The target is riboflavin kinase, and the binder is a 112-residue nanobody. These binding labels are predictions, as are the structures, and no affinity measurements support them.

Target sequence: MAALSAVCQRSLQALQPPAKLAGTVVHGFGRGSAQLGFPTANLAINWAEQLDTLTDEERDVRRFVDENRTGIYAAWAQVASGADRGVYKVAMSVGWNPHFGDLERKTIEAWLLHDFEADFYDQRLKLVVVGYVRPELKFDSFDELIREIRADGDFCGAALDGHAAWPADAHFAAP

Starting nanobody: EVQLVESGGGLVQAGGSLRLSCVASGISYSPPFMAWYRQPPGNERDWVATIALGEYAYADSVKGRFTVSRDNAKNTLYLQMNSLEPEDTATYYCWDIRRDIWGQGTLVTVSS

Predicted starting complex, target first:
């Protein structure tokens, strides 16, 4: 981190147990862009008011965001219904989206540390969320924001080496 | 083909508020990396704000007055603009950073 600035402190605070999640990605970006080094996928969240009307998977995701703080998490992920079904390292953002006069809702974005041959659509994404890395922050510039996002990926990539048993977990074997 | 369509611009008195919307059409909205820019009359586009993965950055000239947010269920990015000043007069554009796609713009005029 040469010239920047806002030094985010990163550590891996393990979830006990890790959270096992699955859901739909409507559009996953299979390649990194010039400003990011990573594919990304947005995990759909069903915000229905009564949890008992949700599917088991939708309910697990809702409980996760309801019970856990926003910020950056380290995880393993699989695009389970796609052509490339490998289990890859992920920096996962749980974000808070407040604005005036509208409902505030959390989002889940996964940055897969693997380049796919193409974008993917309407695919099943499975996650094993290993730990919490850092809280949400505000940044002073566009360049700073992008740089720190890349640093999240680098940190998660290194930290997950210590948690490499999870790709073999049964969660990734089931459809 | 993905298109971004801004709306909500108009004429407002100094001190007033407006909320701009940017709706993605054509495919599912990808929320991770979006920005607002503005182009004052006769000038180049200036960065206003960015939202990326729940993280925010704002230009100094708008901090405390403008807020970026989004509604993934509606594929919509918002820019809430409060305490508007004549210097905020510009055409406002949203930008999908990953796709490198810009909207057509929406004009905001702030009268003194």
């Amino acid at each position: 981190m040469a010239a920047l600035s806002a030094v985010c402190q990163r550590s891996l605070q393990a979830l006990q147990p890790p959270a096992k999640l699955a859901g739909t990605v409507v559009h996953g970006f299979g390649r990194g862009s010039a400003q990011l080094g990573f594919p990304t996928a947005n995990l759909a969240i069903n915000w229905a008011e009564q949890l008992d009307t949700l599917t088991d998977e939708e309910r697990d995701v809702r409980r996760f965001v309801d019970e856990n703080r926003t910020g950056i998490y380290a995880a393993w992920a699989q695009v389970a219904s796609g052509a490339d079904r490998g289990v890859y390292k992920v920096a996962m953002s749980v974000g808070w989206n407040p604005h005036f006069g509208d409902l505030e809702r959390k989002t889940i974005e996964a940055w897969l540390l693997h380049d796919f041959e193409a974008d993917f659509y309407d695919q099943r994404l499975k996650l094993v969320v290993v730990g919490y890395v850092r809280p949400e922050l505000k940044f002073d510039s566009f360049d700073e924001l992008i740089r720190e996002i890349r640093a999240d990926g680098d940190f998660c990539g290194a930290a997950l080496d210590g948690h490499a048993a999870w790709p073999a977990d049964a969660h990734f074997a089931a459809p | 083909e993905v298109q971004l369509v801004e709306s909500g611009g108009g004429l407002v008195q100094a001190g007033g508020s407006l909320r701009l919307s940017c709706v993605a059409s054509g495919i599912s909205y990808s929320p991770p990396f979006m920005a607002w820019y503005r182009q004052p009359p006769g000038n180049e586009r200036d960065w206003v704000a960015t939202i990326a993965l729940g993280e925010y950055a704002y230009a100094d000239s708008v901090k405390g007055r403008f807020t970026v947010s989004r509604d993934n269920a509606k594929n919509t990015l918002y820019l809430q603009m409060n305490s508007l000043e004549p210097e905020d007069t510009a055409t406002y554009y949203c930008w999908d950073i990953r796709r490198d796609i810009w909207g057509q713009g929406t004009l905001v005029t702030v009268s003194s």

Numbering is sequential along each chain and follows no antibody scheme. In the starting model, nanobody Trp47, Thr50, Trp95 and Ile97 gather around target Phe142. In CDR2, Leu53 lies against target Glu109, Trp111 and Ile149, while Glu55 forms a salt bridge with target Arg134. In CDR3, Arg98 hydrogen-bonds to target Thr40 and the backbone of target Arg31 and Phe38. This is the first working design, and all substitutions are in the nanobody.

## Candidate 1

Thr50Asp gives a far poorer predicted binder. Thr50 rests against target Phe142 and Leu145, and the variant cannot be placed reliably. Burying a carboxylate against these hydrophobic residues is probably costly.

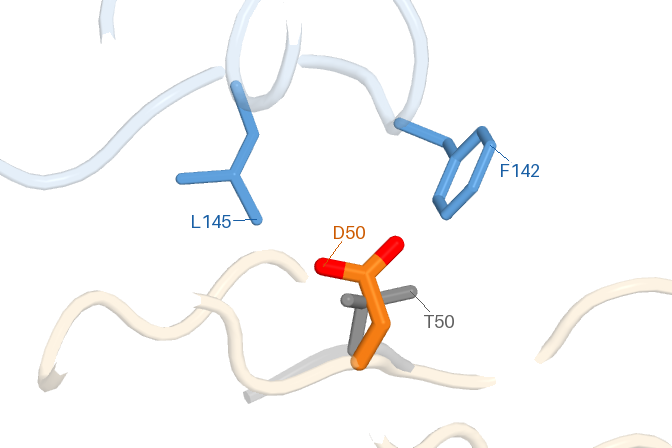
Thr50Asp is overlaid on the earlier pose near target Phe142 and Leu145, with the old side chain gray, the new one orange and target residues blue. Each close-up shows one of several predicted models, with close polar atoms joined by dashes; some don't hold up in repeat predictions, and the text doesn't count them.

## Candidate 2

Leu53Lys with Arg98Phe is predicted to be severely damaging. No dependable pose emerges. Lysine would bring charge beside target Trp111 and Ile149, and phenylalanine cannot make arginine's side-chain hydrogen bonds, so either could be responsible.

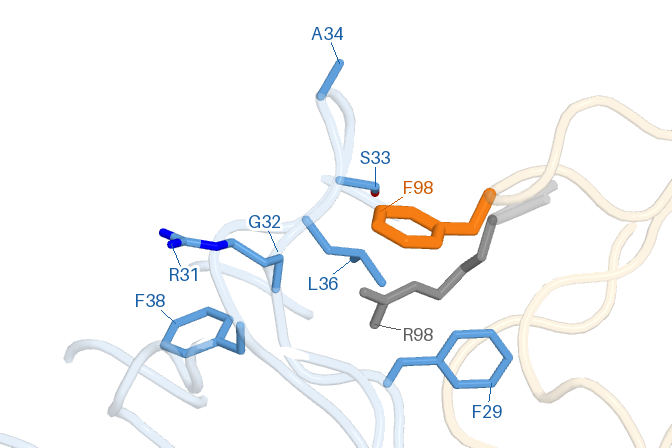
Arg98Phe is overlaid on the earlier pose near target Phe29, Arg31 and Phe38.

## Candidate 3

Ser28Ile with Ala52Val is predicted to be tolerated, with no real gain. Val52 keeps alanine's contact with target Leu145 and adds Ile149, while Ile28 finds no lasting partner. Neither is retained.

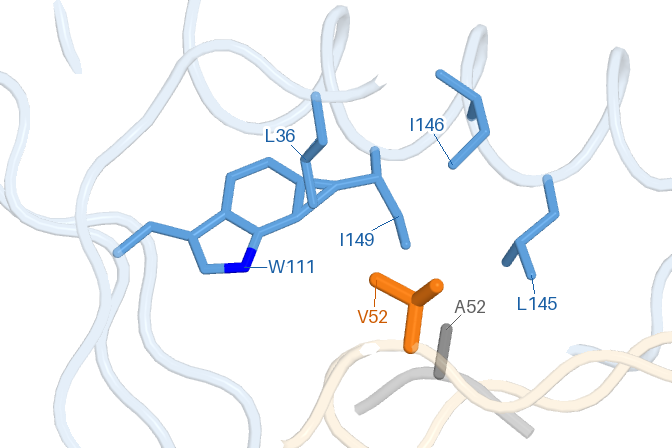
Ala52Val is shown with target Leu145 and Ile149.

## Candidate 4

Glu55Gln yields a better predicted binder and enters the working design. A hydrogen bond replaces the salt bridge to target Arg134, and CDR1 and CDR2 gain bonds to target His27 and Glu109, respectively. A neutral amide may be easier to bury near target Phe139 and Leu145 than a carboxylate.

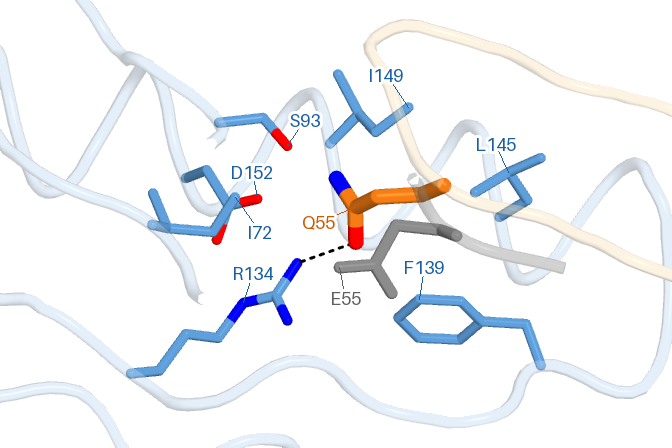
Glu55Gln is shown with target Arg134, Phe139 and Leu145.

## Candidate 5

Ser28Gly with Arg99Ile is predicted to be advantageous, and both are carried forward. Where serine only grazed the target, the Gly28 backbone hydrogen-bonds to target His27. Ile99 gives up arginine's contacts with target His27 and Phe29, while nanobody Ser30 gains a bond to target Asn42. This comparison cannot separate the two contributions.

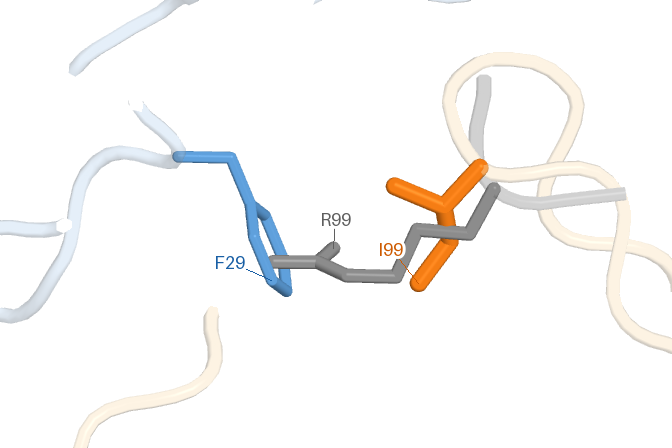
Arg99Ile is shown near target Phe29, with the old binder overlaid on the new pose.

## Candidate 6

Thr50Ile with Tyr56Leu produces a poorer predicted binder. Ile50 extends its reach to target Ile146, but Leu56 loses tyrosine's hydrogen bond to the target Trp96 backbone and its contact with Pro98. Those losses could explain the result, although neither substitution is isolated.

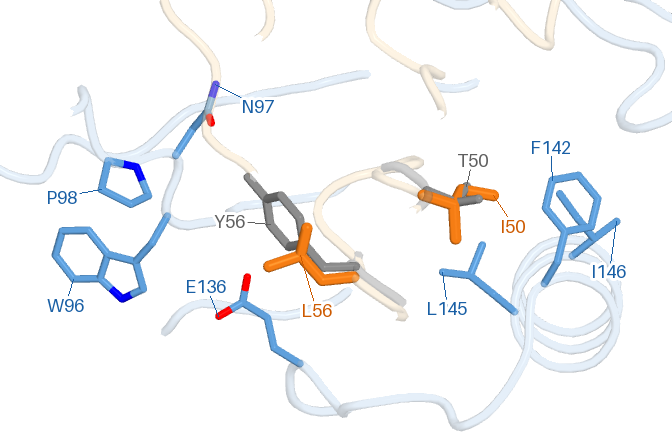
Tyr56Leu and Thr50Ile are shown with target Trp96, Pro98, Phe142 and Ile146.

## Candidate 7

Ile99Arg, a reversion, is predicted to be damaging. Arginine regains contact with target Phe29, whereas isoleucine only skims target Ser33. However, nanobody Ser30 loses its bond to target Asn42, and nanobody Arg70 its salt bridge to target Glu109. Isoleucine evidently contributed to the earlier gain, perhaps by influencing how the nanobody sits.

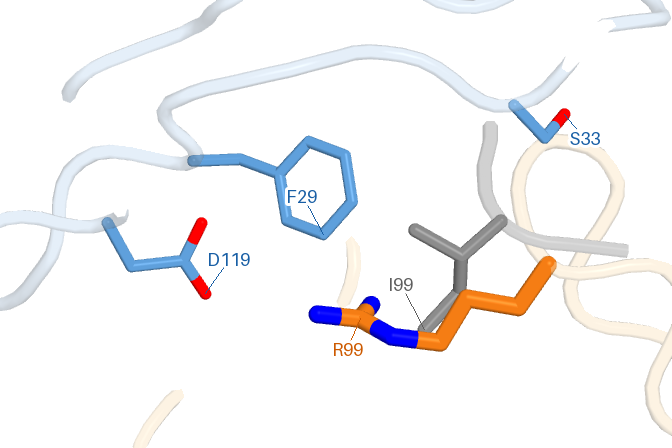
Ile99Arg is shown with target Phe29, Ser33 and Asp119.

## Candidate 8

Ser30Gln leaves predicted binding about the same and is not kept. A hydrogen bond to target Asn42 is exchanged for one to the target His27 backbone, apparently an even trade.

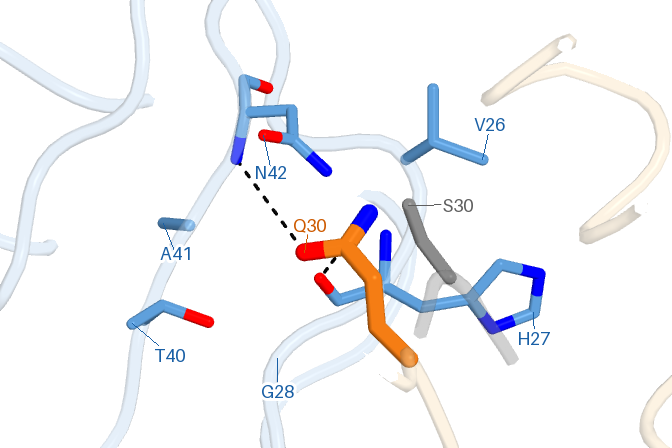
Ser30Gln is shown with target His27 and Asn42.

## Candidate 9

Leu53Asn makes a much poorer predicted binder. The backbone bond to target Ser93 survives, but leucine's packing against target Ile72, Glu109, Trp111 and Ile149 disappears. This pocket appears to need a hydrophobic occupant.

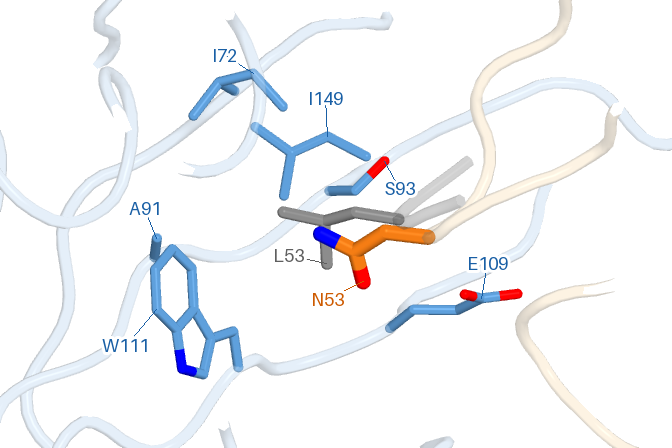
Leu53Asn is shown with target Ile72, Ser93, Trp111 and Ile149.

## Candidate 10

Ile27Ser is predicted to be neutral and is not adopted. Both side chains merely brush target Tyr121, consistent with a peripheral position. Nanobody Ser30 loses its bond to target Asn42 without evident cost.

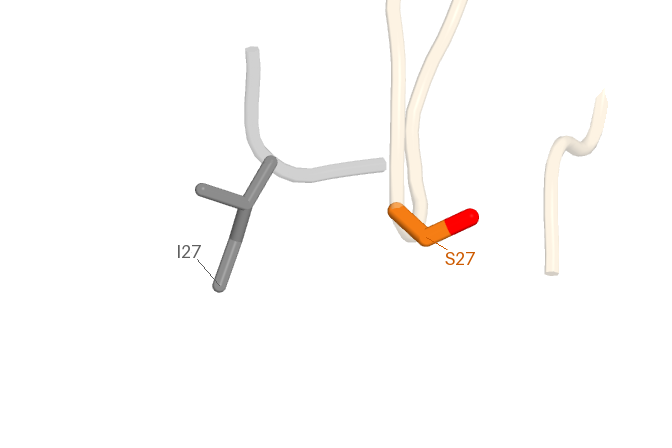
Ile27Ser is shown with the old binder overlaid on the new pose and no target residue close enough to draw.

## Candidate 11

Ala57Tyr with Arg98Tyr is predicted to be highly damaging. The model finds no trustworthy binding position. Tyrosine may be too large where Ala57 meets target Phe139 and Leu145, or may fit badly where Arg98 meets target Phe29, Gly32 and Ser33.

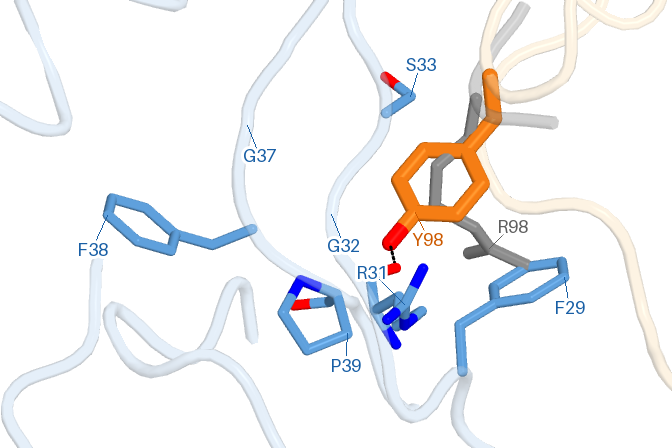
Arg98Tyr is shown with target Phe29, Gly32 and Ser33.

## Candidate 12

Thr50Trp results in a far poorer predicted binder. Its pose is uncertain, and the indole probably overfills the space beside target Phe142 and Leu145. Together with the aspartate result, this suggests limits on both size and charge.

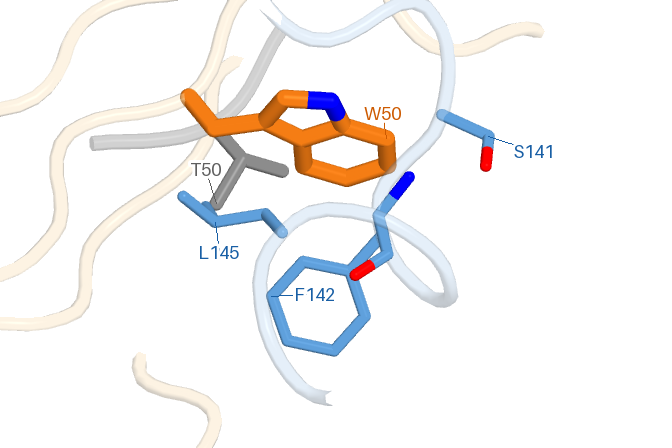
Thr50Trp is shown with target Ser141, Phe142 and Leu145.

## Candidate 13

Tyr29Ser is predicted to be tolerated, and the working design stands. Serine touches target Val26 instead of His27 and Phe29, suggesting that the aromatic ring adds little.

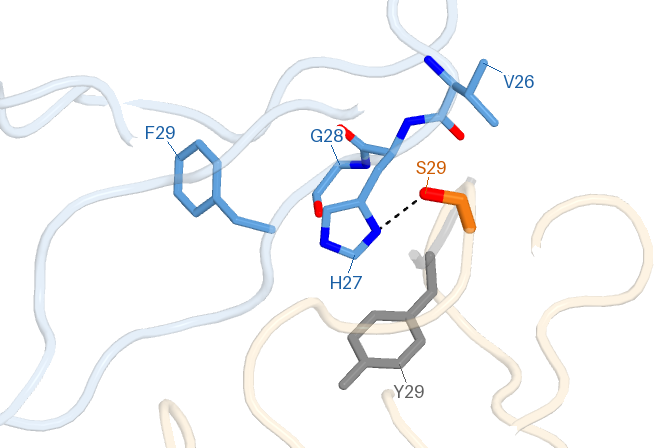
Tyr29Ser is shown with target Val26, His27 and Phe29.

## Candidate 14

Pro32Ser is predicted to be advantageous and joins the working design. Serine preserves proline's contact with target Thr40 and adds a hydrogen bond to it. Nanobody Phe33 and Ile97 also reach target Ile149 and Ile146, respectively. The new bond and a freer backbone may both help.

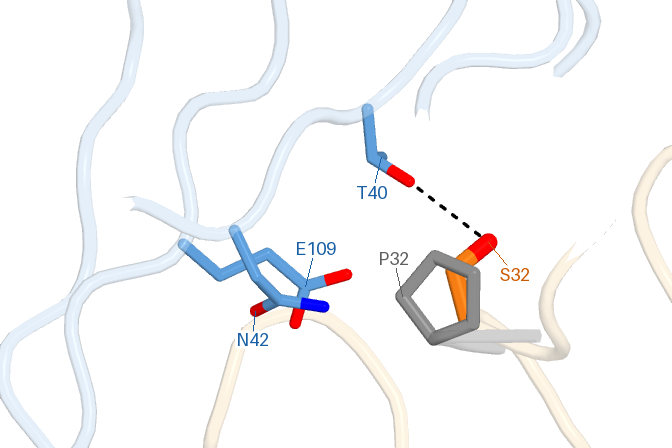
Pro32Ser is shown with target Thr40, Asn42 and Glu109.

## Candidate 15

Leu53Phe with Gly54Ile gives a much poorer predicted binder. Phe53 loses target Ile72 and Ile149, while Ile54 presses against the target from Ser93 to Gly95, where glycine made little contact. The added bulk may unseat CDR2, but neither substitution can be singled out.

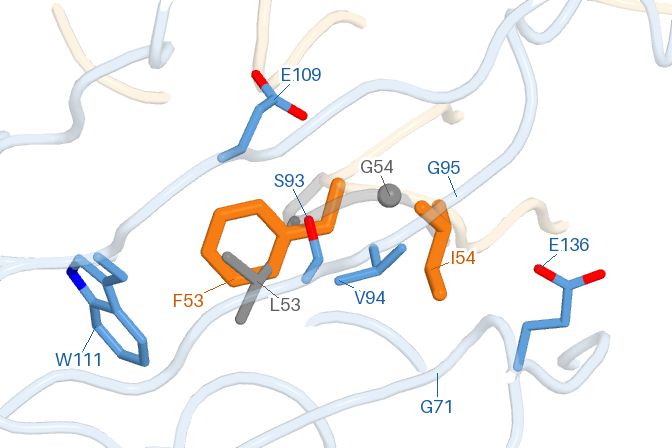
Leu53Phe and Gly54Ile are shown with target Ser93, Val94, Gly95 and Trp111.

## Candidate 16

Gly28Arg with Ser32Tyr is predicted to be damaging. Arg28 gains a salt bridge to target Asp122, and Tyr32 trades the bond to target Thr40 for bonds to the target His27 and Asn42 backbones. Nanobody Phe33 loses target Thr40 and Trp111, so the larger residues may be displacing useful packing.

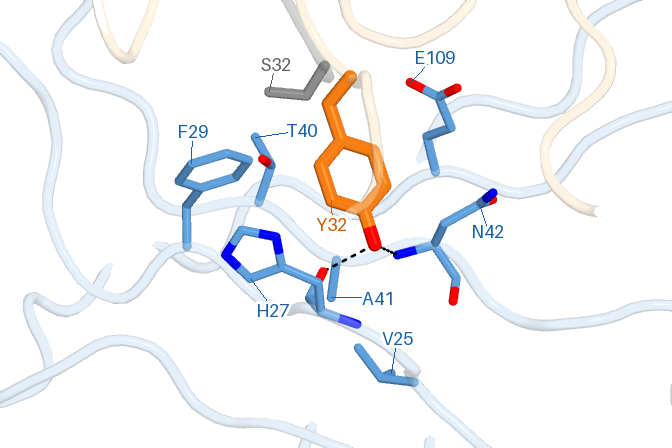
Ser32Tyr is shown with target His27, Phe29, Thr40 and Asn42.

## Candidate 17

Leu53Asn with Arg98Ala is a far poorer predicted binder. Asn53 again loses most of leucine's packing, and Ala98 forfeits hydrogen bonds to the backbone of target Phe29, Arg31, Leu36 and Phe38. Because Leu53Asn alone already carries a large penalty, the cost of removing arginine remains unclear.

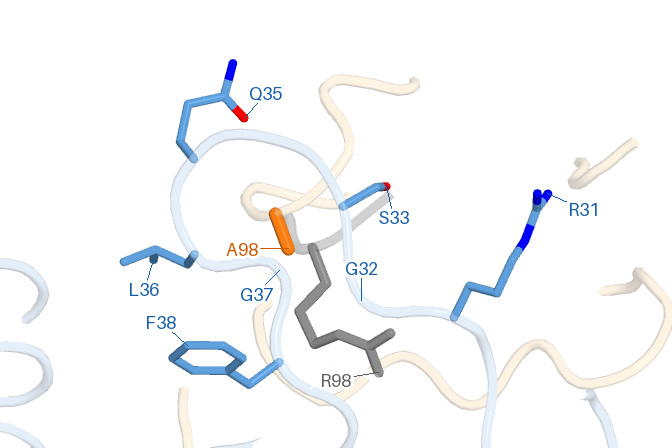
Arg98Ala is shown with target Arg31, Ser33, Leu36 and Phe38.

## Candidate 18

Tyr56Asp is predicted to be damaging. Aspartate keeps the backbone pairing with target Phe139 and gains a salt bridge to target Lys138. Like leucine before it, it loses target Trp96 and Pro98, which suggests that tyrosine's ring and hydroxyl are worth more than the new charge pair.

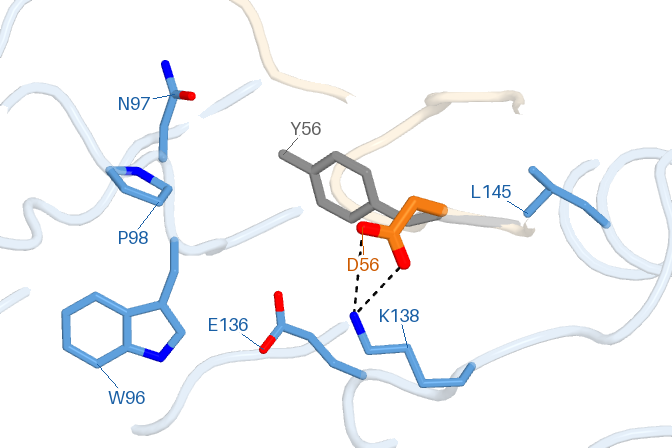
Tyr56Asp is shown with target Trp96, Pro98 and Lys138.

## Final design

The best design is candidate 14, which carries Ser28Gly, Pro32Ser, Glu55Gln and Arg99Ile. It is a far better predicted binder than the starting nanobody, and its interface is modelled with confidence.

Final nanobody: EVQLVESGGGLVQAGGSLRLSCVASGIGYSPSFMAWYRQPPGNERDWVATIALGQYAYADSVKGRFTVSRDNAKNTLYLQMNSLEPEDTATYYCWDIRIDIWGQGTLVTVSS

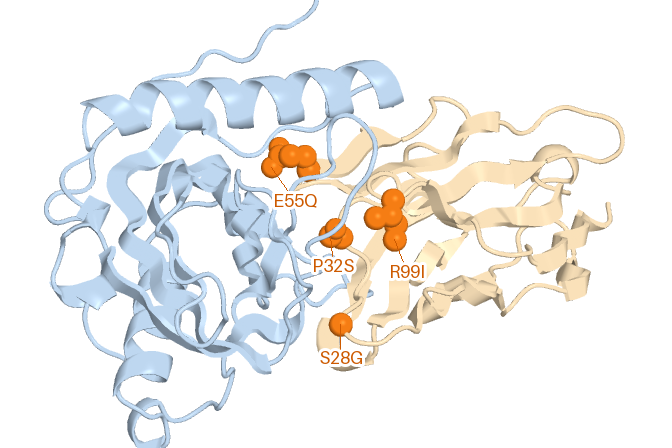
The final complex has the target in pale blue, the binder in pale orange and side chains that differ from the start as orange spheres.

## What the predictions favor

The predictions favor a close hydrophobic fit through CDR2. Nanobody position 53 suits leucine, which fills the pocket at target Ile72, Trp111 and Ile149, and position 50 suits a modest, uncharged residue such as threonine against target Phe142 and Leu145. Tyrosine is preferred at 56, where it reaches target Trp96 and Pro98.

Neutral polar groups do well in two places: glutamine at 55 beside target Arg134, and serine at 32 against target Thr40. Isoleucine is favored over arginine at 99. Arg98, with its bonds to the target's backbone, looks worth keeping, as do the small Gly54 and Ala57, although none was changed alone. Positions 27, 29 and 30 accept the polar replacements tried.

The changes to avoid are a polar residue at 53, negative charge or great bulk at 50, and loss of the tyrosine at 56. An added salt bridge does not by itself improve predicted binding, particularly when existing packing is lost.